# Reading the changes in a minibinder interface

The target is a DUF3892 domain-containing protein from Kordiimonas.

Target sequence: MPSTYDVSAVRKDESLNSFEQVTHLYVPSYDGSFWEIPQEEAIEGIRCGRFEFYIGVEGHKRQKLVIARGPYGYYLKTSDDKLEPLSLLSLPEPKEEMLA

Starting binder sequence: SSIAEFRRRASQVSGLPPREQVALLREIAEIYMQFAKENSPEATLEVARALKAAVEEEFPTFSPQAQREAREYLQFLADQEREEEREVAEEAAQ

The predicted pose of the binder on its target:
């Protein structure tokens, strides 16, 4: 019975490779605030069955985030991503109001 | 060949200082990922198997820092082997 969340933005560390570059997910809440989640915590939440995360809210083309084993450890991607998490990497960075 | 080049790079790791061993392992991983994007499942499977075997063979000669990195990479290569085997089997069934 996981909670389901839509990810609208990601924070990136451009100094890291593409598999480690996404550091945080941003999820809008029903009250207009945003939940900033470290990727490591999102992975643990998925692994233990607490969370499910999705991206791509344009129409009904939502893509579920899945845990993948990368060359440097676990990371999140969509099923359509072969290796590099291009779908997550293409999300915008958080805007200033999201960071509040 | 691609397999020979990957084996040669893997064999060079232990001859480097510890921090450079980690850097070379990451470089090898990047070259593998590019190869996997540009080549068939059959070719990628052969490389994944050969690279996994080469890293396993050289593993005891790596520094402790490089061994930790290589453990993650070996798990990744095992998953890649399984994934490519599945894709090859699907293509053969078509």
């Amino acid at each position: 019975m996981p909670s389901t969340y839509d990810v609208s933005a990601v924070r990136k560390d451009e100094s890291l490779n593409s598999f480690e570059q996404v550091t945080h997910l941003y999820v809008p809440s029903y009250d207009g605030s945003f939940w900033e989640i470290p990727q490591e915590e999102a992975i643990e939440g998925i692994r233990c069955g607490r969370f499910e995360f999705y991206i791509g809210v344009e129409g009904h083309k939502r893509q579920k985030l899945v845990i993948a084993r990368g060359p440097y450890g676990y990371y999140l991607k969509t099923s359509d991503d072969k290796l590099e998490p291009l779908s997550l990497l293409s999300l915008p960075e958080p805007k200033e109001e999201m960071l509040a | 060949s691609s397999i020979a080049e990957f084996r040669r790079r893997a064999s060079q790791v232990s001859g480097l200082p510890p921090r450079e061993q980690v850097a070379l392992l990451r470089e090898i991983a990047e070259i593998y990922m590019q190869f996997a994007k540009e080549n068939s499942p059959e070719a990628t499977l052969e490389v994944a198997r050969a690279l996994k075997a080469a890293v396993e063979e050289e593993f005891p000669t790596f520094s402790p820092q490089a061994q930790r990195e290589a453990r993650e990479y070996l798990q990744f290569l095992a998953d890649q082997e399984r994934e490519e085997e599945r894709e090859v089997a699907e293509e053969a069934a078509q």

Every structure and binding outcome here is a computational prediction, and none comes from an experiment.

## Round 1: Arg26Ala/Gln75Ser

Should Arg26Ala/Gln75Ser be avoided? Yes, predicted binding drops, and the starting design remains the running best.

The binder's Arg26, on helix 2, forms a salt bridge with target Glu20 and lies against target Tyr72, with which it also makes a backbone hydrogen bond. Binder Gln75, on helix 4, touches and hydrogen-bonds to target Arg69. The shorter replacements probably cannot reach as far, but the variant has no reliable modelled placement, and neither change can be blamed alone.

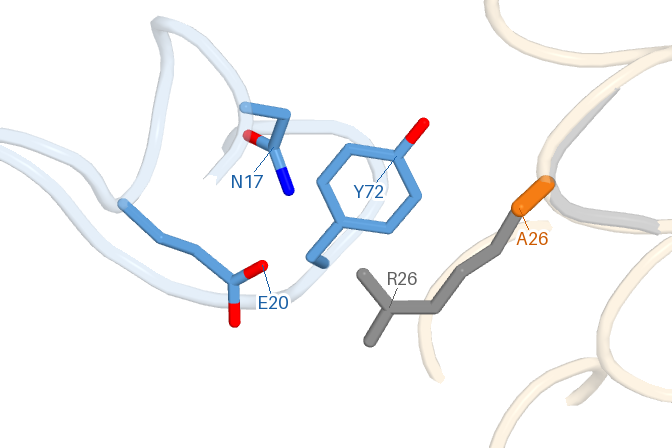
Arg26Ala, overlaid on the earlier design's pose, with the old side chain gray, the new one orange, and target Asn17, Glu20 and Tyr72 blue. In every panel, a dashed line is a polar contact in that particular model; the text goes by what most predictions agree on, which may be fewer bonds.

## Round 2: Phe76Ile

Say we put Phe76Ile into the binder: gain, loss, or no real difference? A predicted loss, so Phe76 stays.

From helix 4, this phenylalanine rests against the target's Gly70, Pro71 and Leu83. Isoleucine is also hydrophobic, but it is smaller and branched, and may not cover these loop residues as a flat ring does. How the variant would sit is uncertain.

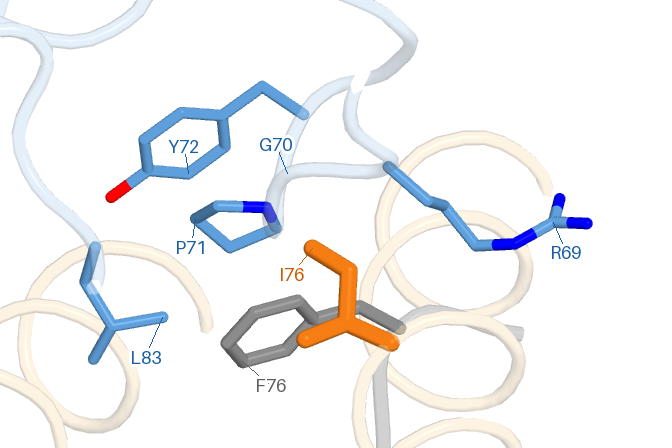
Phe76Ile, superimposed on the earlier pose, near target Gly70, Pro71 and Leu83.

## Round 3: Phe76Asp

Does Phe76Asp leave binding intact? No, it is predicted to impair binding and is dropped.

A short, charged side chain replaces the ring that covers target Pro71 and Leu83, and no convincing complex emerges. Taking a carboxylate out of water is costly, and these nonpolar neighbours probably offer little in return.

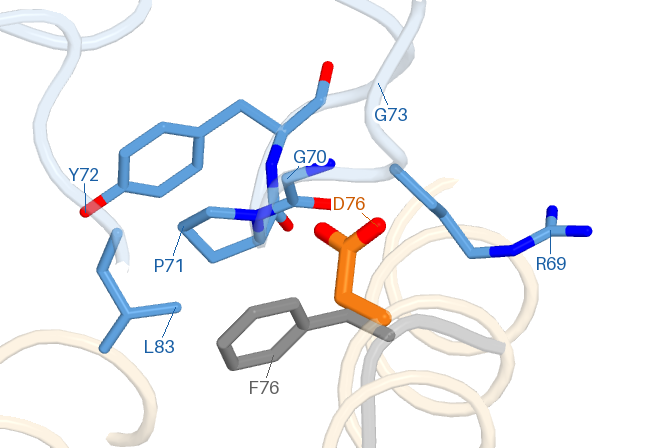
Phe76Asp, laid over the earlier pose, beside target Gly70, Pro71 and Leu83.

## Round 4: Arg26Lys/Tyr73Ile

Should we steer clear of Arg26Lys/Tyr73Ile? Yes, computed binding falls below that of the running best.

Lysine keeps the charge that suits target Glu20, but lacks arginine's flat guanidinium group, which may help against target Tyr72. On helix 4, isoleucine replaces the binder ring that meets target Pro71. Either difference could matter, and the variant's position is too uncertain to show which contacts survive.

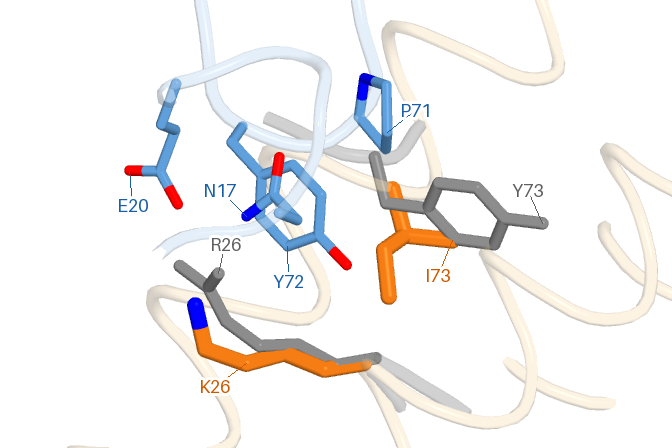
Arg26Lys/Tyr73Ile with target Asn17, Glu20, Pro71 and Tyr72.

## Round 5: Lys37His/Phe76Met

Suppose the binder carries Lys37His/Phe76Met: does binding rise, fall or hold? It falls in the prediction, and the pair is set aside.

Binder Lys37, on helix 2, forms a salt bridge with target Glu84, which a shorter, mostly neutral histidine would struggle to keep. Methionine offers a flexible chain where binder Phe76 presents a rigid face to target Pro71. Both explanations are inferences, as the variant finds no dependable fit.

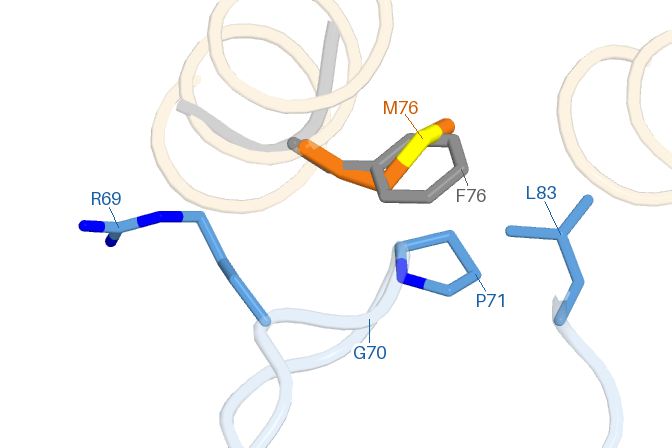
Phe76Met, overlaid on the earlier pose, with target Arg69, Gly70, Pro71 and Leu83.

## Round 6: Glu72Lys

Does Glu72Lys leave binding intact? Yes, and it improves predicted binding, so this variant becomes the running best.

The binder's Glu72, on helix 4, only skims the target loop from Gly70 to Gly73. Lysine settles against target Tyr72 and Gly73, so its longer hydrocarbon stem may supply packing that glutamate cannot. The gain comes even though binder Arg82 now sits near the similarly charged target Arg69.

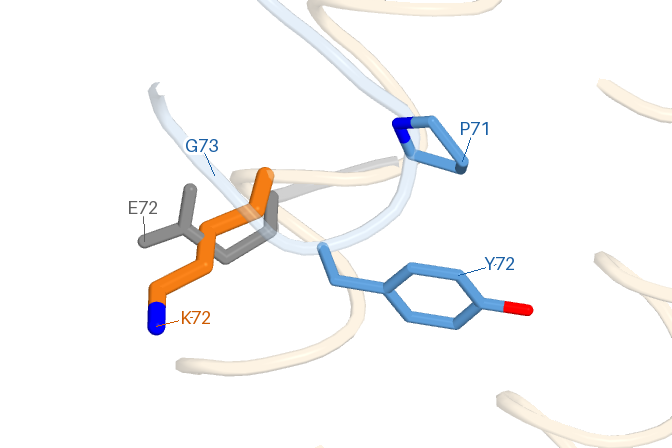
Glu72Lys beside target Pro71, Tyr72 and Gly73.

## Round 7: Ala29Ile/Phe76Trp

Should Ala29Ile/Phe76Trp be avoided? Yes, predicted binding drops sharply against the running best.

The binder's small Ala29, on helix 2, lies against target Tyr72, while its Phe76 already meets target Gly70, Pro71 and Leu83. Enlarging both may crowd the loop and hold the helices away, although there is no trustworthy bound structure to confirm this.

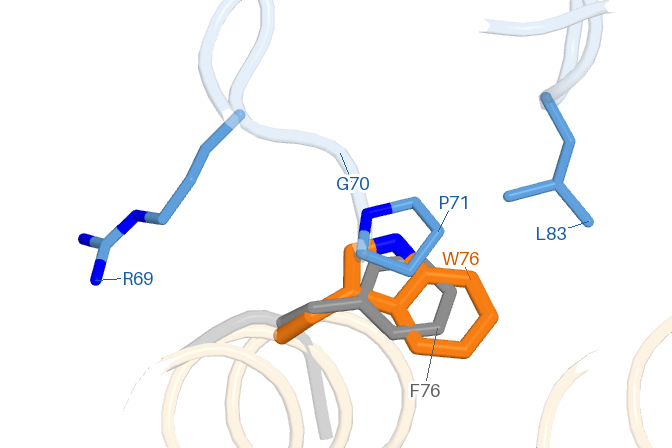
Phe76Trp with target Arg69, Gly70, Pro71 and Leu83.

## Round 8: Phe76Glu

Say we introduce Phe76Glu: gain, loss, or much the same? A large predicted loss, and the running best stands.

Glutamate reaches farther than aspartate, but it too puts a charge where the ring covers target Pro71 and Leu83. The binder again has no clear placement. Together, the single changes here suggest that this patch needs a broad nonpolar partner.

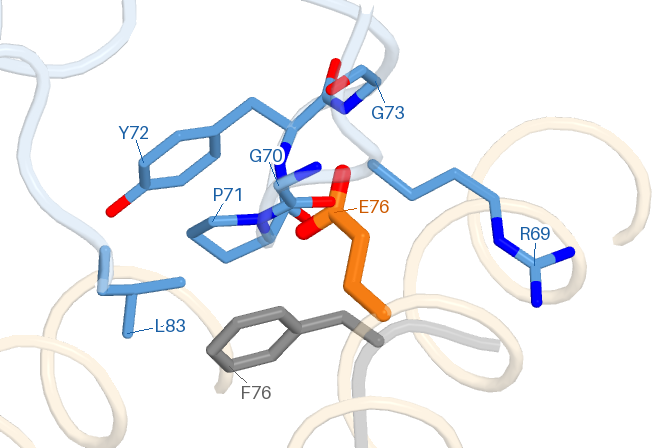
Phe76Glu, superimposed on the earlier pose, near target Arg69 through Gly73 and Leu83.

## Round 9: Met33Arg/Phe76Leu

Does binding hold up under Met33Arg/Phe76Leu? No, it is predicted to suffer badly, and neither change is kept.

Binder Met33, on helix 2, contacts the target's Phe19, Pro71 and Leu83, sharing a hydrophobic patch with binder Phe76. Arginine brings charge to that patch while leucine takes away the ring. The pair plausibly disrupts packing from both helices, though the resulting arrangement is unresolved.

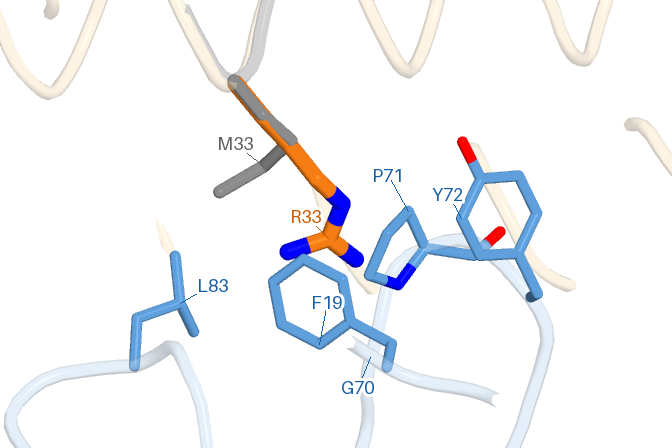
Met33Arg, laid over the earlier pose, with target Phe19, Pro71 and Leu83.

## Round 10: Ala29Ile/Tyr73Thr

Is Ala29Ile/Tyr73Thr a pair to avoid? Yes, modelled binding is weaker than for the running best.

Binder Ile29 touches target Pro71, whereas alanine touches target Tyr72. Meanwhile, binder Thr73 hardly reaches the proline on which the tyrosine rests. The isoleucine's new contact apparently does not repay what is given up, but the two effects cannot be separated.

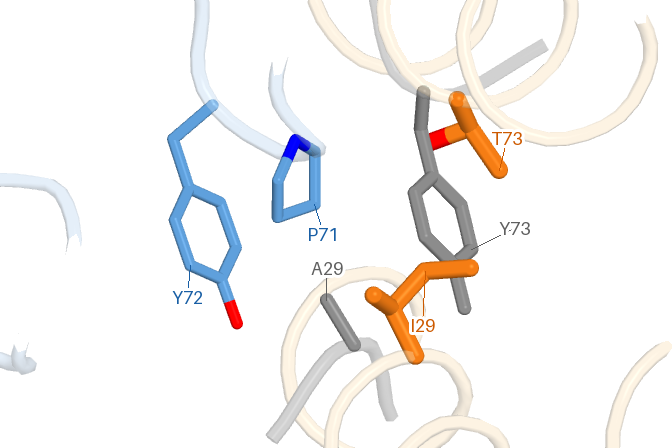
Ala29Ile/Tyr73Thr beside target Pro71 and Tyr72.

## Round 11: Arg26Ala/Gln75Glu

Say we build in Arg26Ala/Gln75Glu: is binding stronger, weaker or similar? Much weaker, by prediction, so both changes are dropped.

In the running best, binder Gln75 only grazes target Arg69, and glutamate could in principle pair with that arginine. Alanine, however, removes the binder side chain that engages target Glu20 and Tyr72. No credible complex appears. Every variant lacking Arg26 so far fares worse, which suggests that it matters, though each carries a second change.

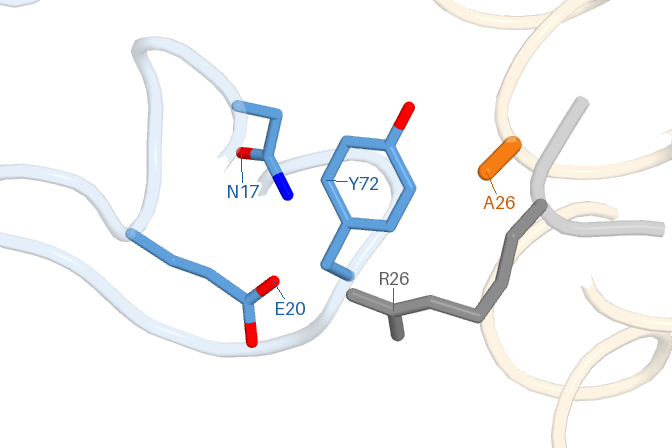
Arg26Ala with target Asn17, Glu20 and Tyr72.

## Round 12: Lys72Gln/Gln75Leu

Does Lys72Gln/Gln75Leu preserve binding? No, computed binding declines, and the running best is unchanged.

Binder Leu75 makes fuller contact with target Arg69 than glutamine does. Binder Gln72, though, keeps target Gly73 and loses target Tyr72. The lost packing on that tyrosine may outweigh anything the leucine adds.

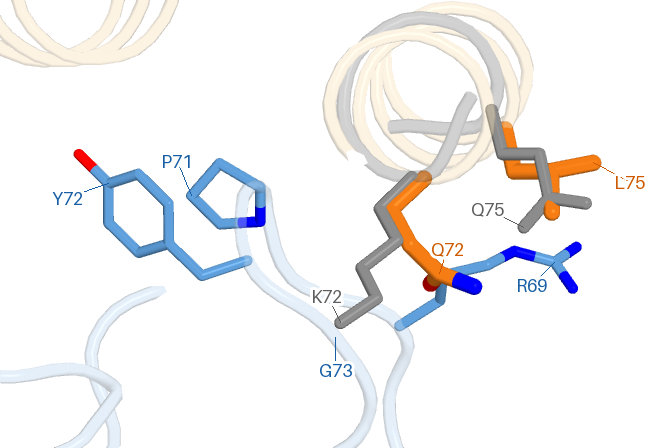
Lys72Gln/Gln75Leu with target Arg69, Pro71, Tyr72 and Gly73.

## Round 13: Asp79Ala

Should Asp79Ala be avoided? Yes, binding is expected to drop, so Asp79 stays.

This helix 4 aspartate forms a salt bridge with target Arg69, which alanine scarcely reaches. Binder Arg82 is also no longer close to that arginine, but any relief from repulsion seems too small to make up for the missing charge pair.

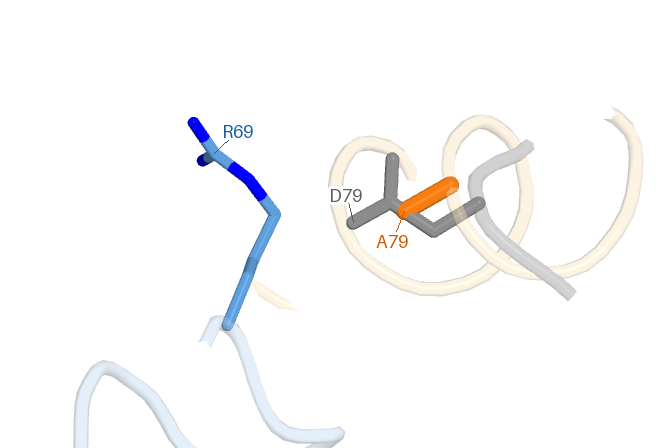
Asp79Ala opposite target Arg69.

## Round 14: Lys37Arg/Lys72Arg

Suppose we make Lys37Arg/Lys72Arg: gain, loss, or no real difference? A large predicted loss, so both lysines remain.

Binder Lys37 pairs with target Glu84, and binder Lys72 lies along target Tyr72 and Gly73. Arginine preserves their charge, so its bulkier tip may fit poorly at one or both sites. With no reliable placement for the variant, the contacts do not explain the size of the loss.

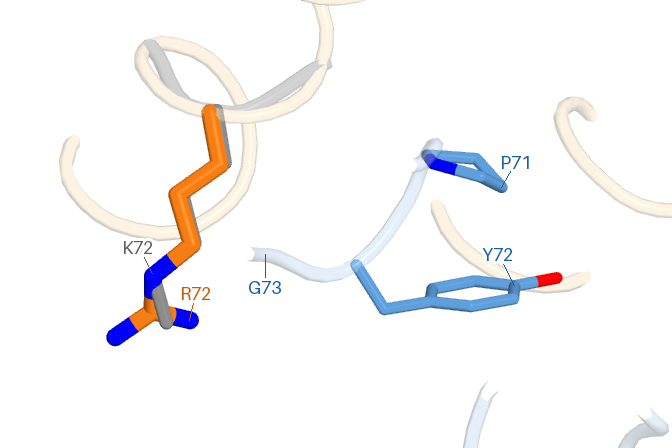
Lys72Arg near target Pro71, Tyr72 and Gly73.

## Round 15: Lys72Asn

Does Lys72Asn leave binding intact? Yes, predicted binding is essentially untouched, and the running best keeps its lysine.

Asparagine trades packing on target Tyr72 and Gly73 for hydrogen bonding to the backbone of target Gly70 and Pro71. Binder Phe76 also gains contact with target Arg69, while binder Arg82 is no longer near it. These shifts seem to balance, so a positive charge at binder position 72 does not look essential.

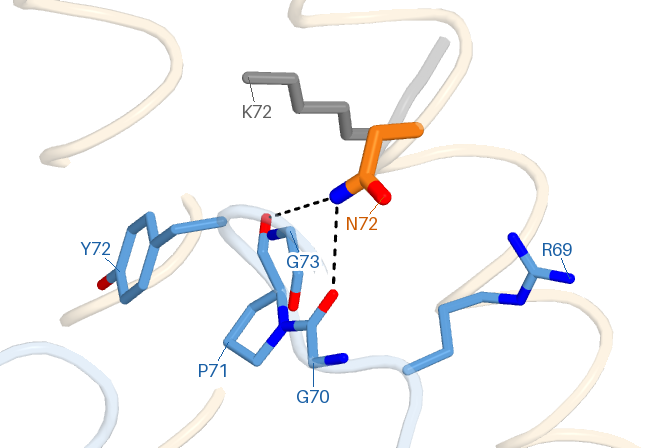
Lys72Asn alongside target residues Arg69 through Gly73.

## Round 16: Met33Val/Glu69Gln

Should we steer clear of Met33Val/Glu69Gln? No, it greatly boosts predicted binding and gives the new running best.

Binder Val33 keeps methionine's contacts with target Phe19 and Leu83, gives up target Pro71 and touches target Glu84. On helix 4, the binder's Glu69 merely brushes target Tyr72, whereas Gln69 hydrogen-bonds to the backbone of target Pro71. An amide can donate a hydrogen bond to a backbone carbonyl, which a carboxylate cannot. That bond, valine's compact fit, or both could account for the gain.

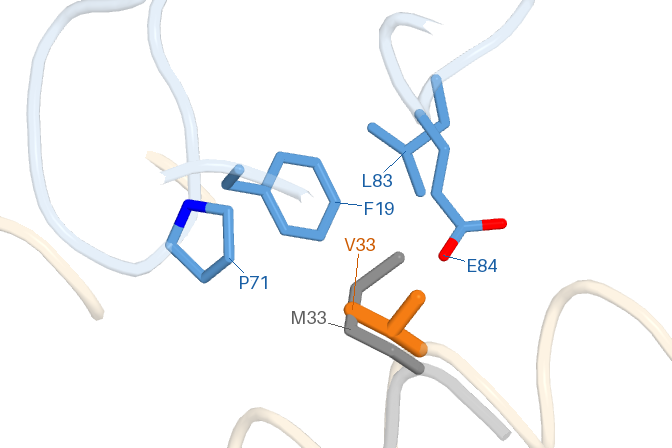
Met33Val with target Phe19, Pro71, Leu83 and Glu84.

## Round 17: Tyr73Phe/Gln75Leu

Say we add Tyr73Phe/Gln75Leu: gain, loss, or much the same? A predicted gain, and both changes join the running best.

The partners stay the same, with binder position 73 against target Pro71 and binder position 75 against target Arg69. Less polar side chains may better suit the proline ring and the arginine's hydrocarbon stem. Leu75 also appears in the losing pair of round 12, so its own contribution remains unknown.

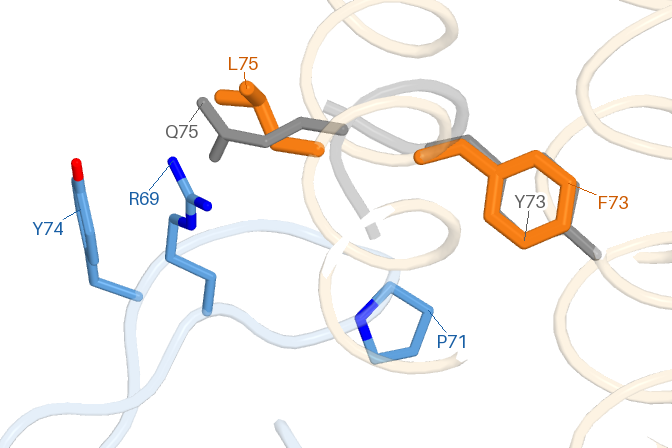
Tyr73Phe/Gln75Leu with target Arg69, Pro71 and Tyr74.

## Round 18: Gln69Arg/Lys72Phe

Does binding hold up under Gln69Arg/Lys72Phe? No, it weakens in the prediction, and the pair is discarded.

Arginine at binder position 69 loses the hydrogen bond to the target's Pro71 backbone and makes only glancing contact. Binder Phe72 meets target Arg69, Gly73 and Tyr74 but leaves target Tyr72. A salt bridge also appears between binder Glu84 and target Lys82. The new contacts are apparently worth less than the old hold on the loop.

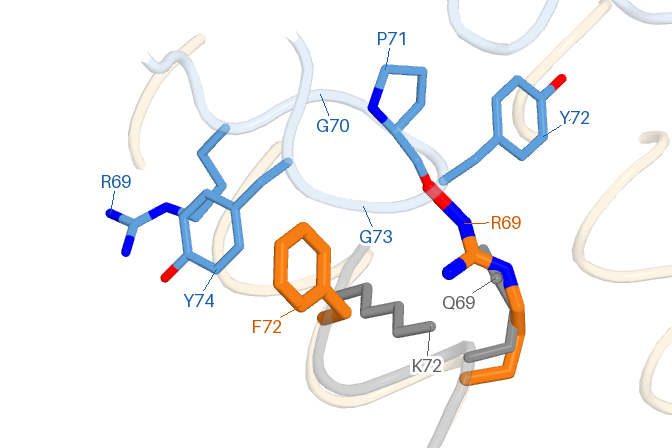
Gln69Arg/Lys72Phe beside target residues Arg69 through Tyr74.

## Round 19: Lys37His/Phe73Trp

Should Lys37His/Phe73Trp be avoided? Yes, predicted binding drops steeply, and the running best stands.

Binder His37 still touches target Glu84, with a hydrogen bond replacing the salt bridge, and binder Trp73 still meets target Pro71. Elsewhere, the binder's Glu30, Val33 and Lys72 lose their respective links to target Tyr72, Leu83 and Gly73. Binder Ala36 gains a backbone hydrogen bond with target Lys82, and binder Gln80 reaches target Leu83. Such scattered effects suggest that the binder shifts, perhaps to accommodate the larger ring.

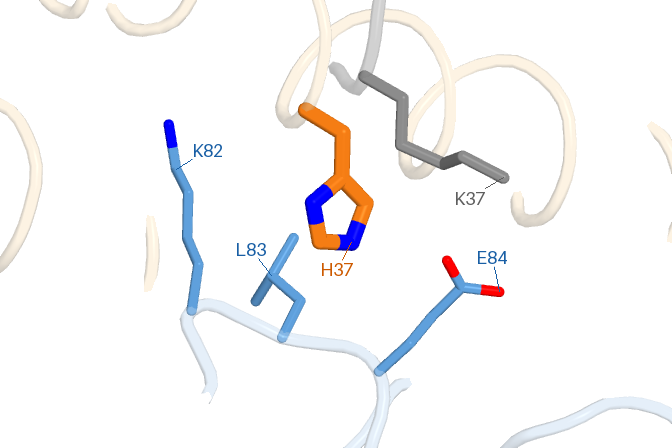
Lys37His with target Lys82, Leu83 and Glu84.

## Met33Val/Glu69Gln/Glu72Lys/Tyr73Phe/Gln75Leu together

The best design overall comes from round 17 and includes the changes from rounds 6 and 16. It is predicted to bind far better than the start, and its interface is modelled with confidence.

Final binder sequence: SSIAEFRRRASQVSGLPPREQVALLREIAEIYVQFAKENSPEATLEVARALKAAVEEEFPTFSPQAQRQARKFLLFLADQEREEEREVAEEAAQ

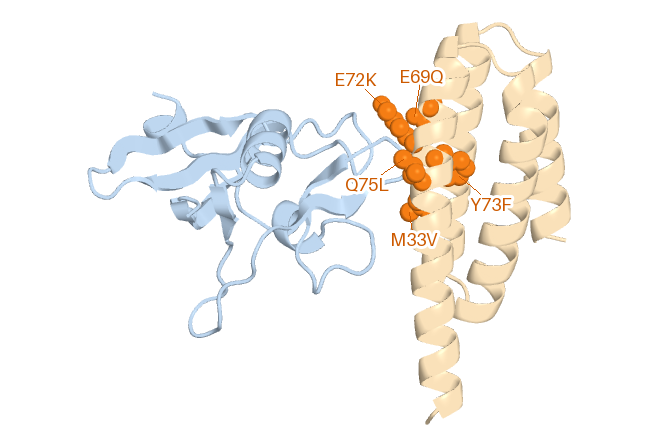
The whole final complex, with the target pale blue, the binder pale orange and the side chains that differ from the start as orange spheres.

So what does this target want from a binder? The predictions favor nonpolar side chains of the right size around its Gly70 to Gly73 loop and its nearby Phe19 and Leu83. On the binder, that means phenylalanines at 73 and 76, a small Ala29 and a compact Val33. Binder Gln69 and Glu30 add hydrogen bonds to the loop, while position 72 does about equally well with lysine's packing or asparagine's hydrogen bonding.

Around this centre, the favored design pairs opposite charges: binder Arg26 with target Glu20, binder Lys37 with target Glu84, binder Asp79 with target Arg69, and binder Glu87 with target Lys82. The binder's Arg26 also rests on target Tyr72, and its Leu75 on target Arg69.

The clearest predicted costs come from replacing binder Phe76 or removing the charge of binder Asp79. Paired changes also argue, less directly, against replacing the binder's Arg26 or Lys37, putting a charge at 33, enlarging 29, or making 73 much smaller or larger than phenylalanine.